Student: The target is a Wzt carbohydrate-binding domain-containing protein from Pseudomonadota: MLRIGSPIQVFKFNPDAASFGKGGAHLTDVEFFDEHGAPLAWVVGGEQVTLRVSVYAEMSLSSPIIGFQIRDKLGQTLFGDNTFLSYCDNPVYCDSGSTISADFTFLMPMLPGGDYSVSAAVAEGTQENHVQLHWMHEALVFKSEASSVSTGLIGIPMLDIALNARSAHADEQTPQ

The starting minibinder is: MVTDKMLDDDEFLKDFYNEPESMFTGGGPGNILWDDLTEEEKKEFREKAKKYFKKLNEYLSEKN

Predicted structure:
């Protein structure tokens, strides 16, 4: 039985399942917040959200990079981002035993109704030369209850839609 | 659902192993990709992936 109207659900981190990557850091949480900083209960589309990816460092990290991807039910990647370009010139140092997190704030696209997931990763280094320390497939699962249906993989909320017509005789000037 | 049969397909497993690189665009020199792994490392990853997806599939089945 499908779970209709369920809140966002987090895949619980299981120590036996947590072993992708070289180790030295691991993801501890992946969570959506609404524009008021409260945990997001539902995904509708068009709302401002913050996705927080939290990491515990077992070793010191000189240049951590945190990234995510949102995927559909079939596993197709829809979009994602990471912290590299924002911090490549000023890396955030993280001591052993510390936590760090990345907050990605964006307008949630209008997704067709259905199930979606977030995968996330933490790496150490640069975009060109890094080591994947830990990653999780489907760390967070959510359902879109979108009221409008996208005609593609991602629906983009229009800030405006204008329709203009110009007749063959519109060249006449109106004095004013 | 990802099954054990899918995880025995080397092309599928390679795509899965390399997938996190798309989050960081540009797996340049020094990045460890599937083709850089030894056969023993590939075997170890395959077994971890089977264990991971078994738990994930059970989780998803309970939520549906």
């Amino acid at each position: 039985m499908l779970r209709i109207g369920s809140p966002i659900q987090v895949f619980k981190f299981n120590p036996d399942a947590a072993s992708f990557g070289k180790g030295g850091a691991h993801l501890t949480d992946v969570e959506f917040f609404d524009e008021h900083g409260a945990p997001l209960a539902w995904v509708v589309g068009g709302e401002q959200v913050t996705l927080r990816v939290s990491v515990y460092a077992e070793m010191s990290l000189s240049s951590p990079i945190i990234g995510f991807q949102i995927r559909d039910k079939l596993g197709q990647t829809l979009f994602g981002d990471n912290t590299f370009l924002s911090y490549c010139d000023n890396p955030v140092y993280c001591d052993s035993g510390s936590t760090i997190s990345a907050d990605f704030t964006f307008l949630m696209p209008m997704l067709p109704g259905g199930d979606y997931s977030v995968s996330a990763a933490v790496a150490e280094g640069t975009q060109e030369n890094h080591v994947q320390l830990h990653w999780m497939h489907e760390a967070l699962v959510f359902k879109s209850e979108a009221s409008s249906v996208s005609t593609g993989l991602i629906g983009i909320p229009m800030l405006d839609i204008a329709l203009n017509a110009r007749s063959a005789h519109a060249d006449e000037q109106t004095p004013q | 659902m990802v099954t054990d049969k899918m995880l025995d397909d080397d092309e599928f497993l390679k795509d899965f192993y390399n997938e996190p690189e798309s989050m960081f665009t540009g797996g340049g020199p020094g990045n460890i990709l599937w083709d850089d792994l030894t056969e023993e490392e590939k075997k170890e990853f395959r077994e971890k992936a089977k264990k991971y997806f078994k738990k994930l599939n059970e989780y998803l089945s309970e939520k549906n």

Tutor: All structures and binding outcomes here are computed, not measured.

Student: The starting binder has no reliable pose from which to read contacts. Does p.Phe24Leu/p.Thr25Val/p.Phe45Ile/p.Ala49Met, in its second and third helices, sacrifice predicted binding strength?

Tutor: Yes, predicted strength is sacrificed. The pose remains uncertain, so contacts cannot explain why. The starting design stays the parent sequence.

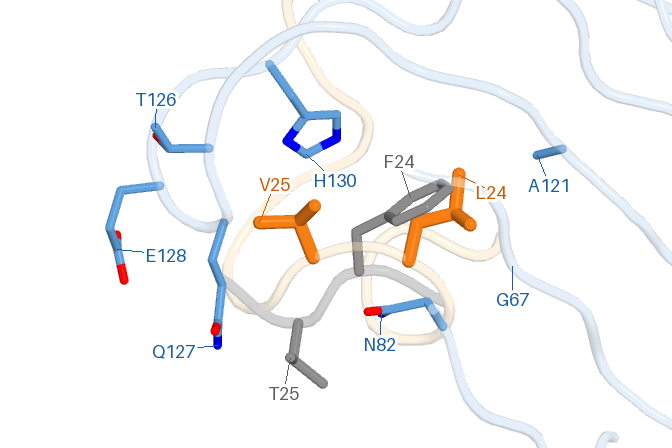
Binder substitutions p.Phe24Leu/p.Thr25Val near target Asn82, Ala121 and His130, with old side chains gray, new ones orange and target residues blue. Here and below, any dashes link polar atoms that lie close in one sampled model; a bond that most other predictions lack is treated as absent in the text.

Student: If you tried p.Phe45Leu alone, again with no known contacts, what would you anticipate?

Tutor: A decline in predicted binding, still without a dependable pose. The aromatic ring may matter to the fold or the interface, and it stays.

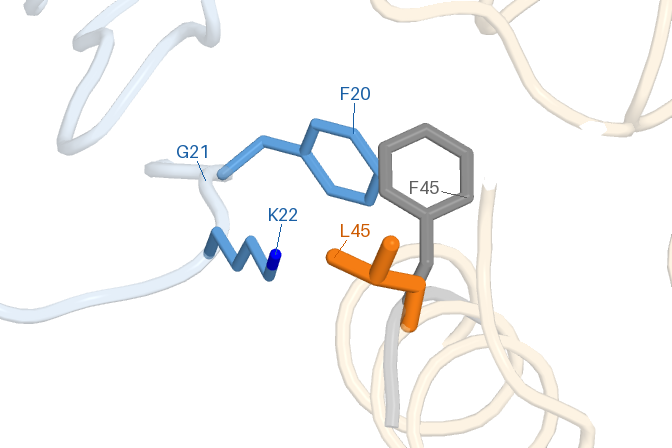
p.Phe45Leu near target Phe20, Gly21 and Lys22, with the old binder laid onto the new pose.

Student: What's the predicted binding outcome of p.Lys55Glu, at another third-helix position without established contacts?

Tutor: A large improvement. A pose emerges, with Glu55 against target Phe13, Pro15, Asp16 and Ala17, hydrogen-bonding to the backbone of the last two. A carboxylate can accept bonds from backbone amides where lysine cannot, which may anchor the helix. This becomes the parent sequence.

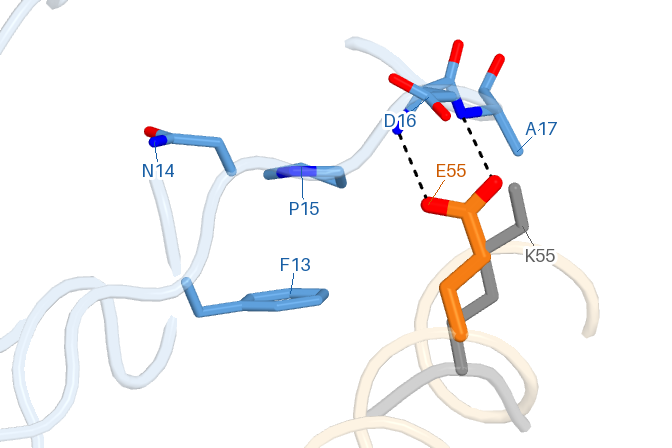
p.Lys55Glu beside target Phe13 through Ala17.

Student: Binder Glu19 salt-bridges target Arg71 and hydrogen-bonds to Ser119 and His137. Binder Pro20 rests on target Gln132 and Trp135, Thr25 grazes target Gln127, and Lys48 meets target Ala18, Ser19 and Phe20. True or false: p.Glu19Asp/p.Pro20Ile/p.Thr25Ser/p.Lys48Met strengthens predicted binding.

Tutor: True, predicted binding improves, and the pose shifts. Asp19 keeps only the salt bridge, Ile20 adds target Phe20, Ser25 has no lasting contact, and Met48 lies along target Phe20, Gly21 and Lys22. Binder Glu44 now pairs with that lysine. More nonpolar cover around target Phe20 may help, though no substitution can be credited alone. All four enter the parent sequence.

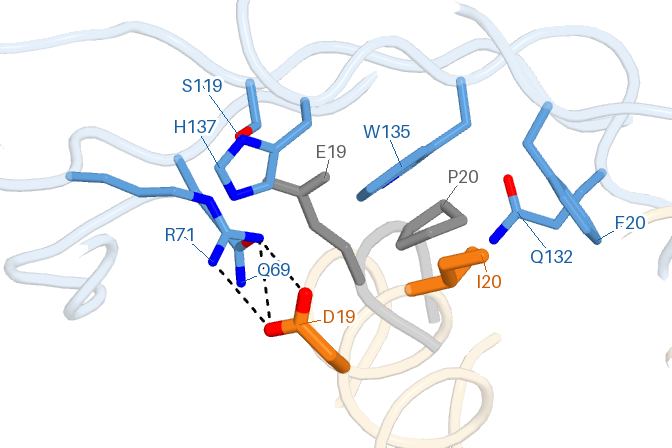
p.Glu19Asp/p.Pro20Ile among target Phe20, Arg71, Gln132 and Trp135.

Student: Binder Ile20 now sits against target Phe20, Gln132 and Trp135. Does the p.Ile20Asn variant weaken or strengthen the modelled association?

Tutor: It greatly weakens it in the model. Asn20 hydrogen-bonds to target Arg71 and His137 and still touches Trp135, but the pose moves and binder Phe16 leaves target Phe20 and Trp135. The polar bonds apparently cannot replace the nonpolar packing, so Ile20 stays.

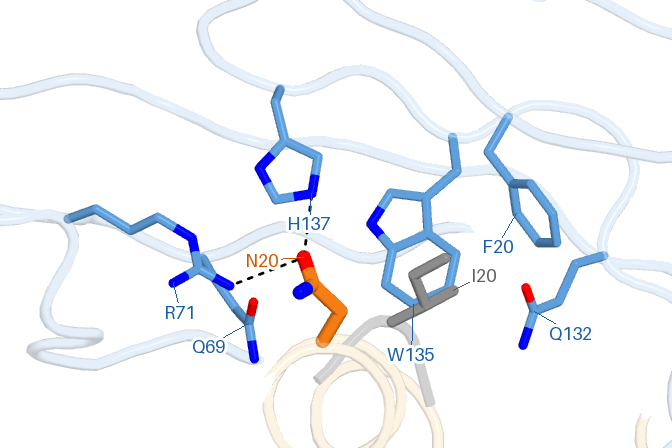
p.Ile20Asn among target Phe20, Arg71, Trp135 and His137.

Student: Gly28, in a binder loop, has no persistent target contact. Does p.Gly28Lys sacrifice predicted strength?

Tutor: No, predicted strength is about the same. Lys28 only brushes target Leu85 and Gln127, probably remaining mostly in solvent. The parent sequence is unchanged.

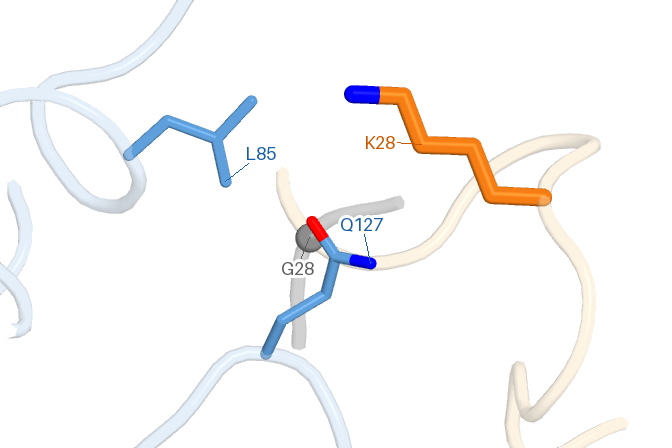
p.Gly28Lys near target Leu85 and Gln127, with the old binder laid onto the new pose.

Student: Binder Glu21 hydrogen-bonds to target His130 and Gln132, Ile20 and Met48 flank target Phe20, and Ser25 is free. What would you anticipate from p.Ile20Leu/p.Glu21Leu/p.Ser25Pro/p.Met48Lys?

Tutor: A steep predicted decline, with no trustworthy pose. Leu21 cannot make those hydrogen bonds and proline may distort the helix, but the effects are entangled. None is kept.

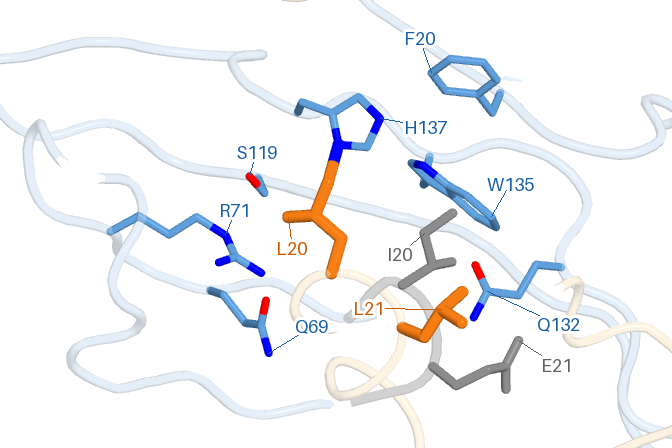
p.Ile20Leu/p.Glu21Leu near target Phe20, Gln132 and Trp135.

Student: What's the predicted outcome of p.Ile20Leu alone, at that same contact with target Phe20, Gln132 and Trp135?

Tutor: A large reduction in predicted binding, and again the pose is uncertain. Leucine is the same size and similarly hydrophobic but branches farther from the backbone, so shape seems to matter here. This substitution alone could account for the previous decline. Ile20 stays.

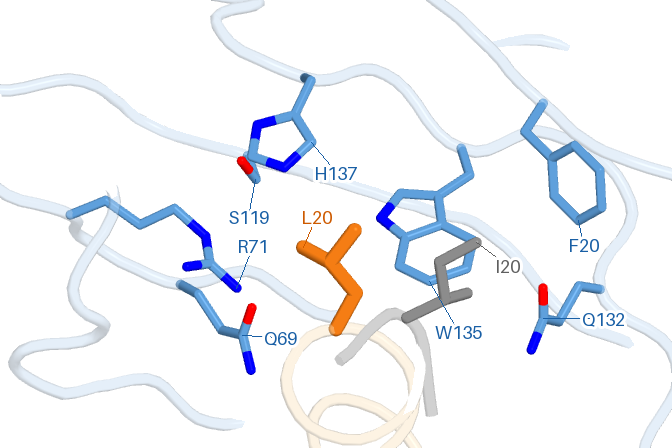
p.Ile20Leu near target Phe20, Gln132 and Trp135.

Student: Binder Met23 lies across target strand residues Gly67 to Gln69 and Ser119 to Ala121. Beside it, binder Phe24 covers target Ile65 to Gly67, Asn82, Ala121, Ala123 and Gln132. In the binder loop, Gly27 skims target Gln127 and Pro29 is free. True or false: p.Met23Leu/p.Phe24Gln/p.Gly27Asn/p.Pro29Leu strengthens predicted binding.

Tutor: False; predicted binding gets weaker. Leu23 keeps most of methionine's contacts, and Asn27 and Leu29 make only glancing ones. Gln24 hydrogen-bonds to target Gln132 but gives up Ile66, Gly67, Asn82 and Ala121. Small target side chains leave a surface suited to a broad ring, so uncovering it plausibly contributes. The parent sequence stands.

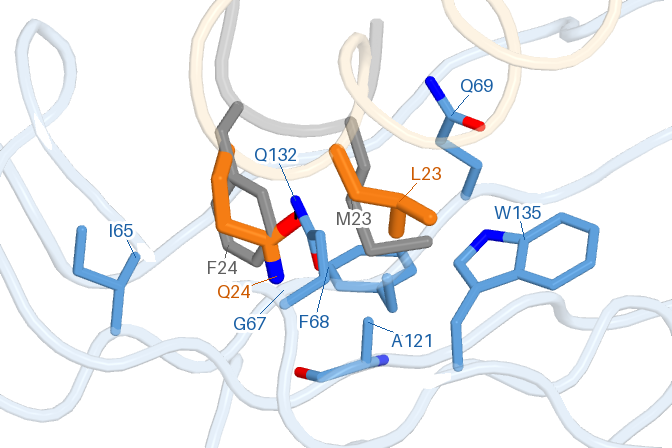
p.Met23Leu/p.Phe24Gln against target Ile65, Gly67, Gln69, Ala121 and Gln132.

Student: Binder Asp19 pairs with target Arg71, Ile20 meets target Trp135, Glu21 bonds to target His130, and Phe24 covers the strands. Does p.Asp19Gln/p.Ile20Leu/p.Glu21Tyr/p.Phe24Lys weaken or strengthen the predicted association?

Tutor: It sharply weakens the predicted association, leaving no credible pose. Removing a salt bridge and placing a charge on a largely nonpolar patch could both hurt, but Leu20 already suffices for a large loss. Nothing carries forward.

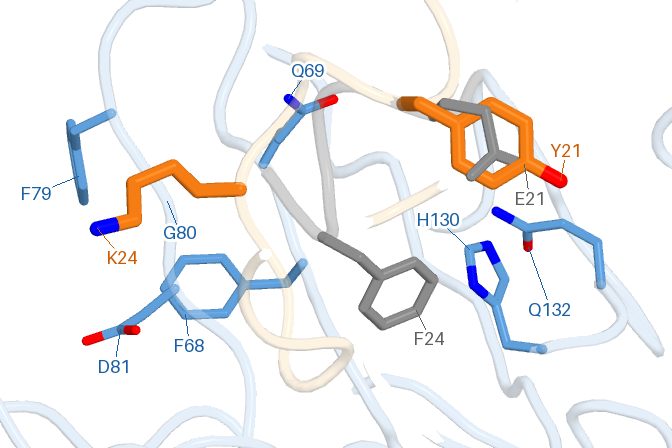
p.Phe24Lys/p.Glu21Tyr near target Gln69, His130 and Gln132, with the variant laid onto the earlier design's pose.

Student: Binder Phe16 leans on target Phe20 and Trp135, and Asn31 grazes target Gln127. Does p.Phe16Val/p.Asp19Asn/p.Phe24Lys/p.Asn31Ser, which also alters the Arg71 partner and the strand-covering ring, sacrifice predicted strength?

Tutor: Yes, much predicted strength is sacrificed, and no pose is reliable. Ile20 is intact, so the cause probably lies among the two lost rings and the lost charge. The parent sequence stays.

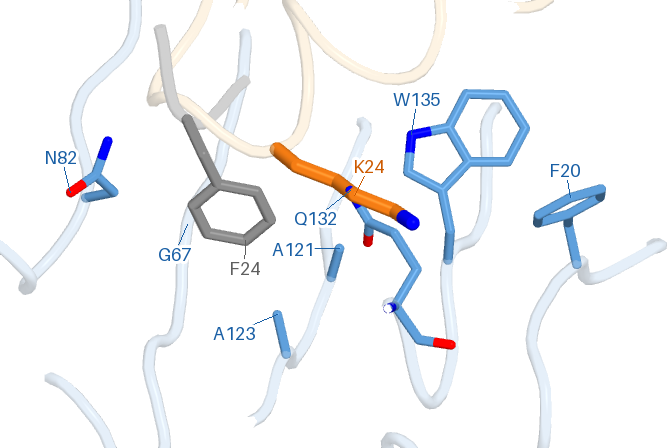
p.Phe24Lys near target Gly67, Asn82, Ala121 and Ala123, with the variant laid onto the earlier design's pose.

Student: Tyr52, on the binder's third helix, contacts target Ala18, Ser19, Phe20 and Trp135. What would you anticipate from p.Tyr52Arg?

Tutor: A large predicted decline, with the pose no longer defined. Tyrosine's ring spans the target's Phe20 loop and Trp135, which a flexible, charged arginine presumably does poorly. Tyr52 is retained.

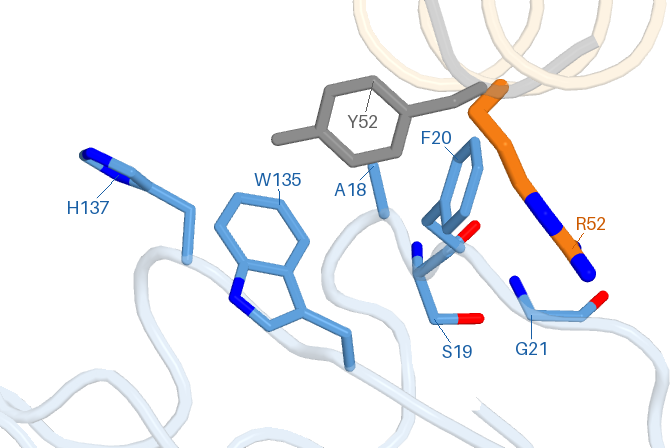
p.Tyr52Arg near target Ala18, Ser19, Phe20 and Trp135, with the variant laid onto the earlier design's pose.

Student: Binder Gly27 and Gly30 both skim target Gln127, while Ile20 meets the target's aromatics and Met23 its strands. What's the predicted outcome of p.Ile20Leu/p.Met23Phe/p.Gly27Lys/p.Gly30Lys?

Tutor: A large predicted reduction, despite new contacts. Lys27 salt-bridges target Asp81, Lys30 bonds backbone to backbone with target Gln127, and Phe23 reaches target Trp135. Leu20 still touches the aromatics, but binder Phe16 loses target Trp135, and binder Glu21 and Ser22 lose hydrogen bonds to target Gln132 and Gln69. The helix seems less well seated, possibly because of Leu20. None is adopted.

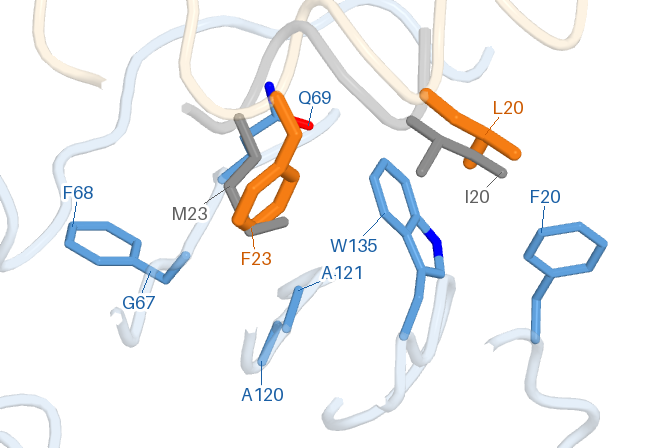
p.Met23Phe/p.Ile20Leu against target Phe20, Gly67, Gln69, Ala121 and Trp135.

Student: Binder Tyr59 hydrogen-bonds to target Asn14, Glu21 to target His130 and Gln132, Met48 lines target Phe20 to Lys22, and Gly28 is free. True or false: p.Glu21Phe/p.Gly28Met/p.Met48Ile/p.Tyr59Asn strengthens predicted binding.

Tutor: False; predicted binding gets much weaker, and the binder cannot be placed reliably. Both contacting helices change at once, so lost hydrogen bonds or a poor fit of branched Ile48 could be responsible. The parent sequence holds.

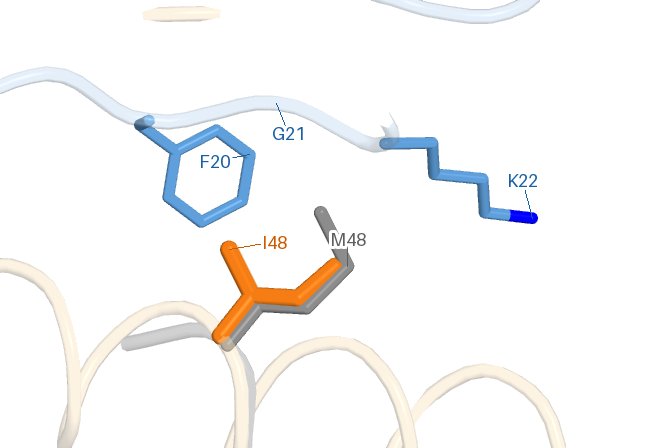
p.Met48Ile near target Phe20, Gly21 and Lys22, with the variant laid onto the earlier design's pose.

Student: Binder Glu44 pairs with target Lys22, Leu56 touches target Ala18, Tyr59 bonds to target Asn14, and Ile20 meets target Phe20 and Trp135. Does p.Ile20Phe/p.Glu44Asp/p.Leu56Ile/p.Tyr59Glu weaken or strengthen the modelled association?

Tutor: It weakens it greatly in the model, and the binder shifts. Its new Phe20 contacts target Arg71, Trp135 and His137, Asp44 loses the salt bridge, Ile56 leaves target Ala18, and Glu59 lands near the like charge of target Glu138. An oversized ring may displace the helix, though that is not isolated. All are dropped.

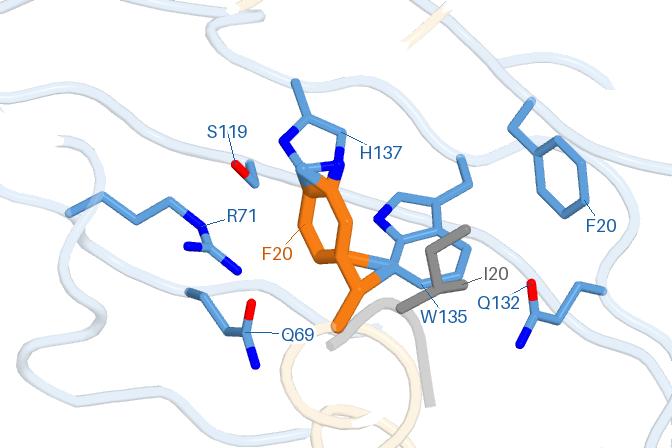
Binder p.Ile20Phe among target Phe20, Arg71, Trp135 and His137.

Student: Does p.Ile20Leu/p.Glu21Asp/p.Met23Arg/p.Asn31Glu sacrifice predicted strength? The old residues touch target Trp135, His130, the strands and, faintly, Gln127, respectively.

Tutor: Yes, the predicted loss is large, with no convincing pose. Burying Arg23 against the strands is probably costly, and Asp21 may fall short of its partners, but Leu20 confounds both readings. The parent sequence is unchanged.

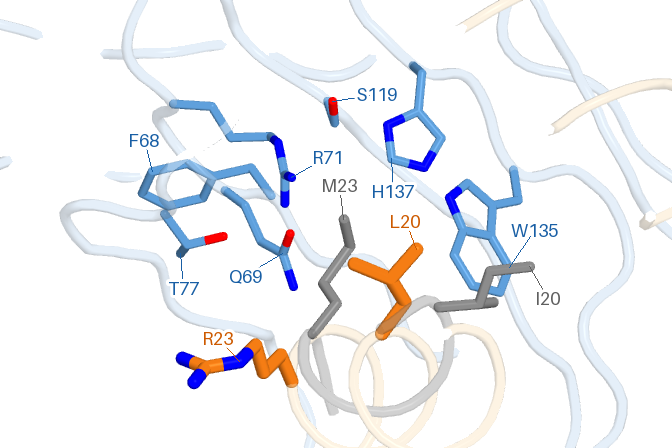
p.Met23Arg/p.Ile20Leu near target Phe68, Gln69, Arg71 and Trp135.

Student: Ala49, in the binder's third helix, only just reaches target Phe20. What would you anticipate from p.Ala49Ile?

Tutor: A large predicted decline, and the pose becomes unreliable. So light a contact hardly explains that. Isoleucine may crowd target Phe20 or the binder's own helices. Ala49 stays.

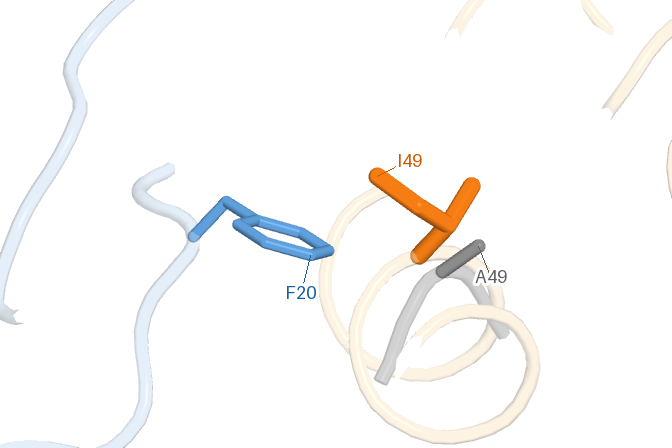
p.Ala49Ile near target Phe20, with the variant laid onto the earlier design's pose.

Student: Binder Lys14, Gly28 and Ser61 have no stable target contacts, and Asn31 grazes target Gln127. What's the predicted outcome of p.Lys14Glu/p.Gly28Lys/p.Asn31Ala/p.Ser61Lys?

Tutor: An improvement in predicted binding. Lys28 rests on target Gln127, Ala31 brushes target Glu128, and Glu14 and Lys61 remain off the interface. Binder Phe24 gains target His130, while binder Ile32 loses target Glu128. These small changes explain little, and Lys28 alone was neutral, so the other substitutions or their combination presumably matter. This is the new parent sequence.

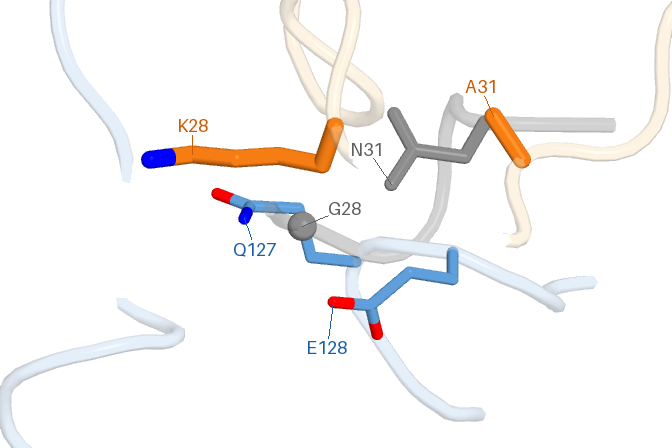
p.Gly28Lys/p.Asn31Ala near target Gln127 and Glu128, with the old binder laid onto the new pose.

Student: Binder Phe24 covers the strands, Lys28 meets target Gln127, Ile32 meets target Asn129, and Glu55 now touches target Ala18 and bonds to the Ser19 backbone. True or false: p.Phe24Ile/p.Lys28Leu/p.Ile32Arg/p.Glu55Leu strengthens predicted binding.

Tutor: False; predicted binding gets far weaker, without a dependable pose. Leu55 cannot make the glutamate's hydrogen bond, and Ile24 offers less surface than a ring. Either could contribute, and nothing is kept.

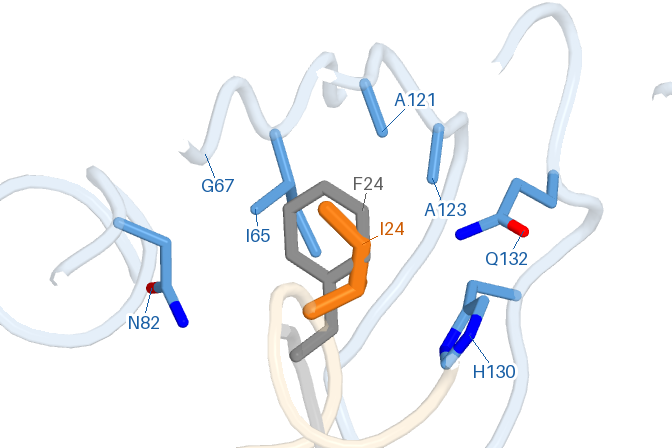
p.Phe24Ile near target Ile65, Gly67, Ala121, Ala123 and His130.

Student: Which design is best overall?

Tutor: The one carrying p.Lys14Glu/p.Glu19Asp/p.Pro20Ile/p.Thr25Ser/p.Gly28Lys/p.Asn31Ala/p.Lys48Met/p.Lys55Glu/p.Ser61Lys, with a confidently modelled interface and far better predicted binding than the start: MVTDKMLDDDEFLEDFYNDIESMFSGGKPGAILWDDLTEEEKKEFREMAKKYFKELNEYLKEKN

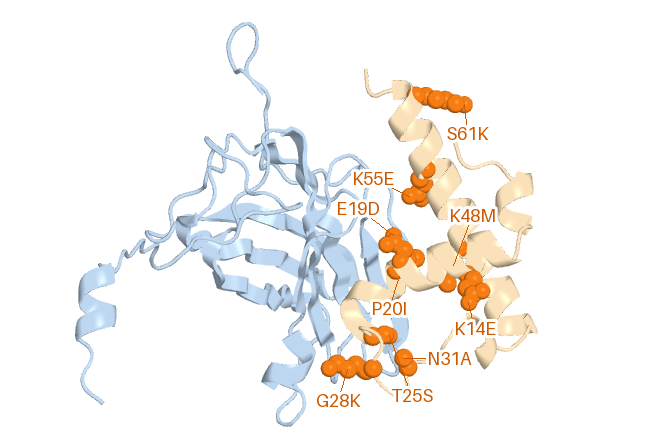
The final complex, with the target pale blue, the binder pale orange and side chains differing from the start as orange spheres.

Student: What does this target want from a binder?

Tutor: The predictions favor close nonpolar packing around target Phe20 and Trp135, supplied by binder Phe16, Ile20, Phe45, Met48 and Tyr52. Single substitutions support isoleucine at 20, an aromatic at 52 and a small residue at 49. They also favor glutamate at 55, within reach of the target's loop backbone.

On the target's strands, the predictions favor binder Met23 and Phe24 lying over Gly67 and Ala121, although that evidence comes from combined substitutions. The same caution applies to the surrounding polar pairs: binder Asp19 with target Arg71, Glu21 with target His130 and Gln132, and Glu44 with target Lys22.

They disfavor leucine or asparagine at binder position 20, bulk at 49, arginine at 52 and, less certainly, charges at 23 or 24. In these models, extra hydrogen bonds and salt bridges do not make up for disturbing the central packing.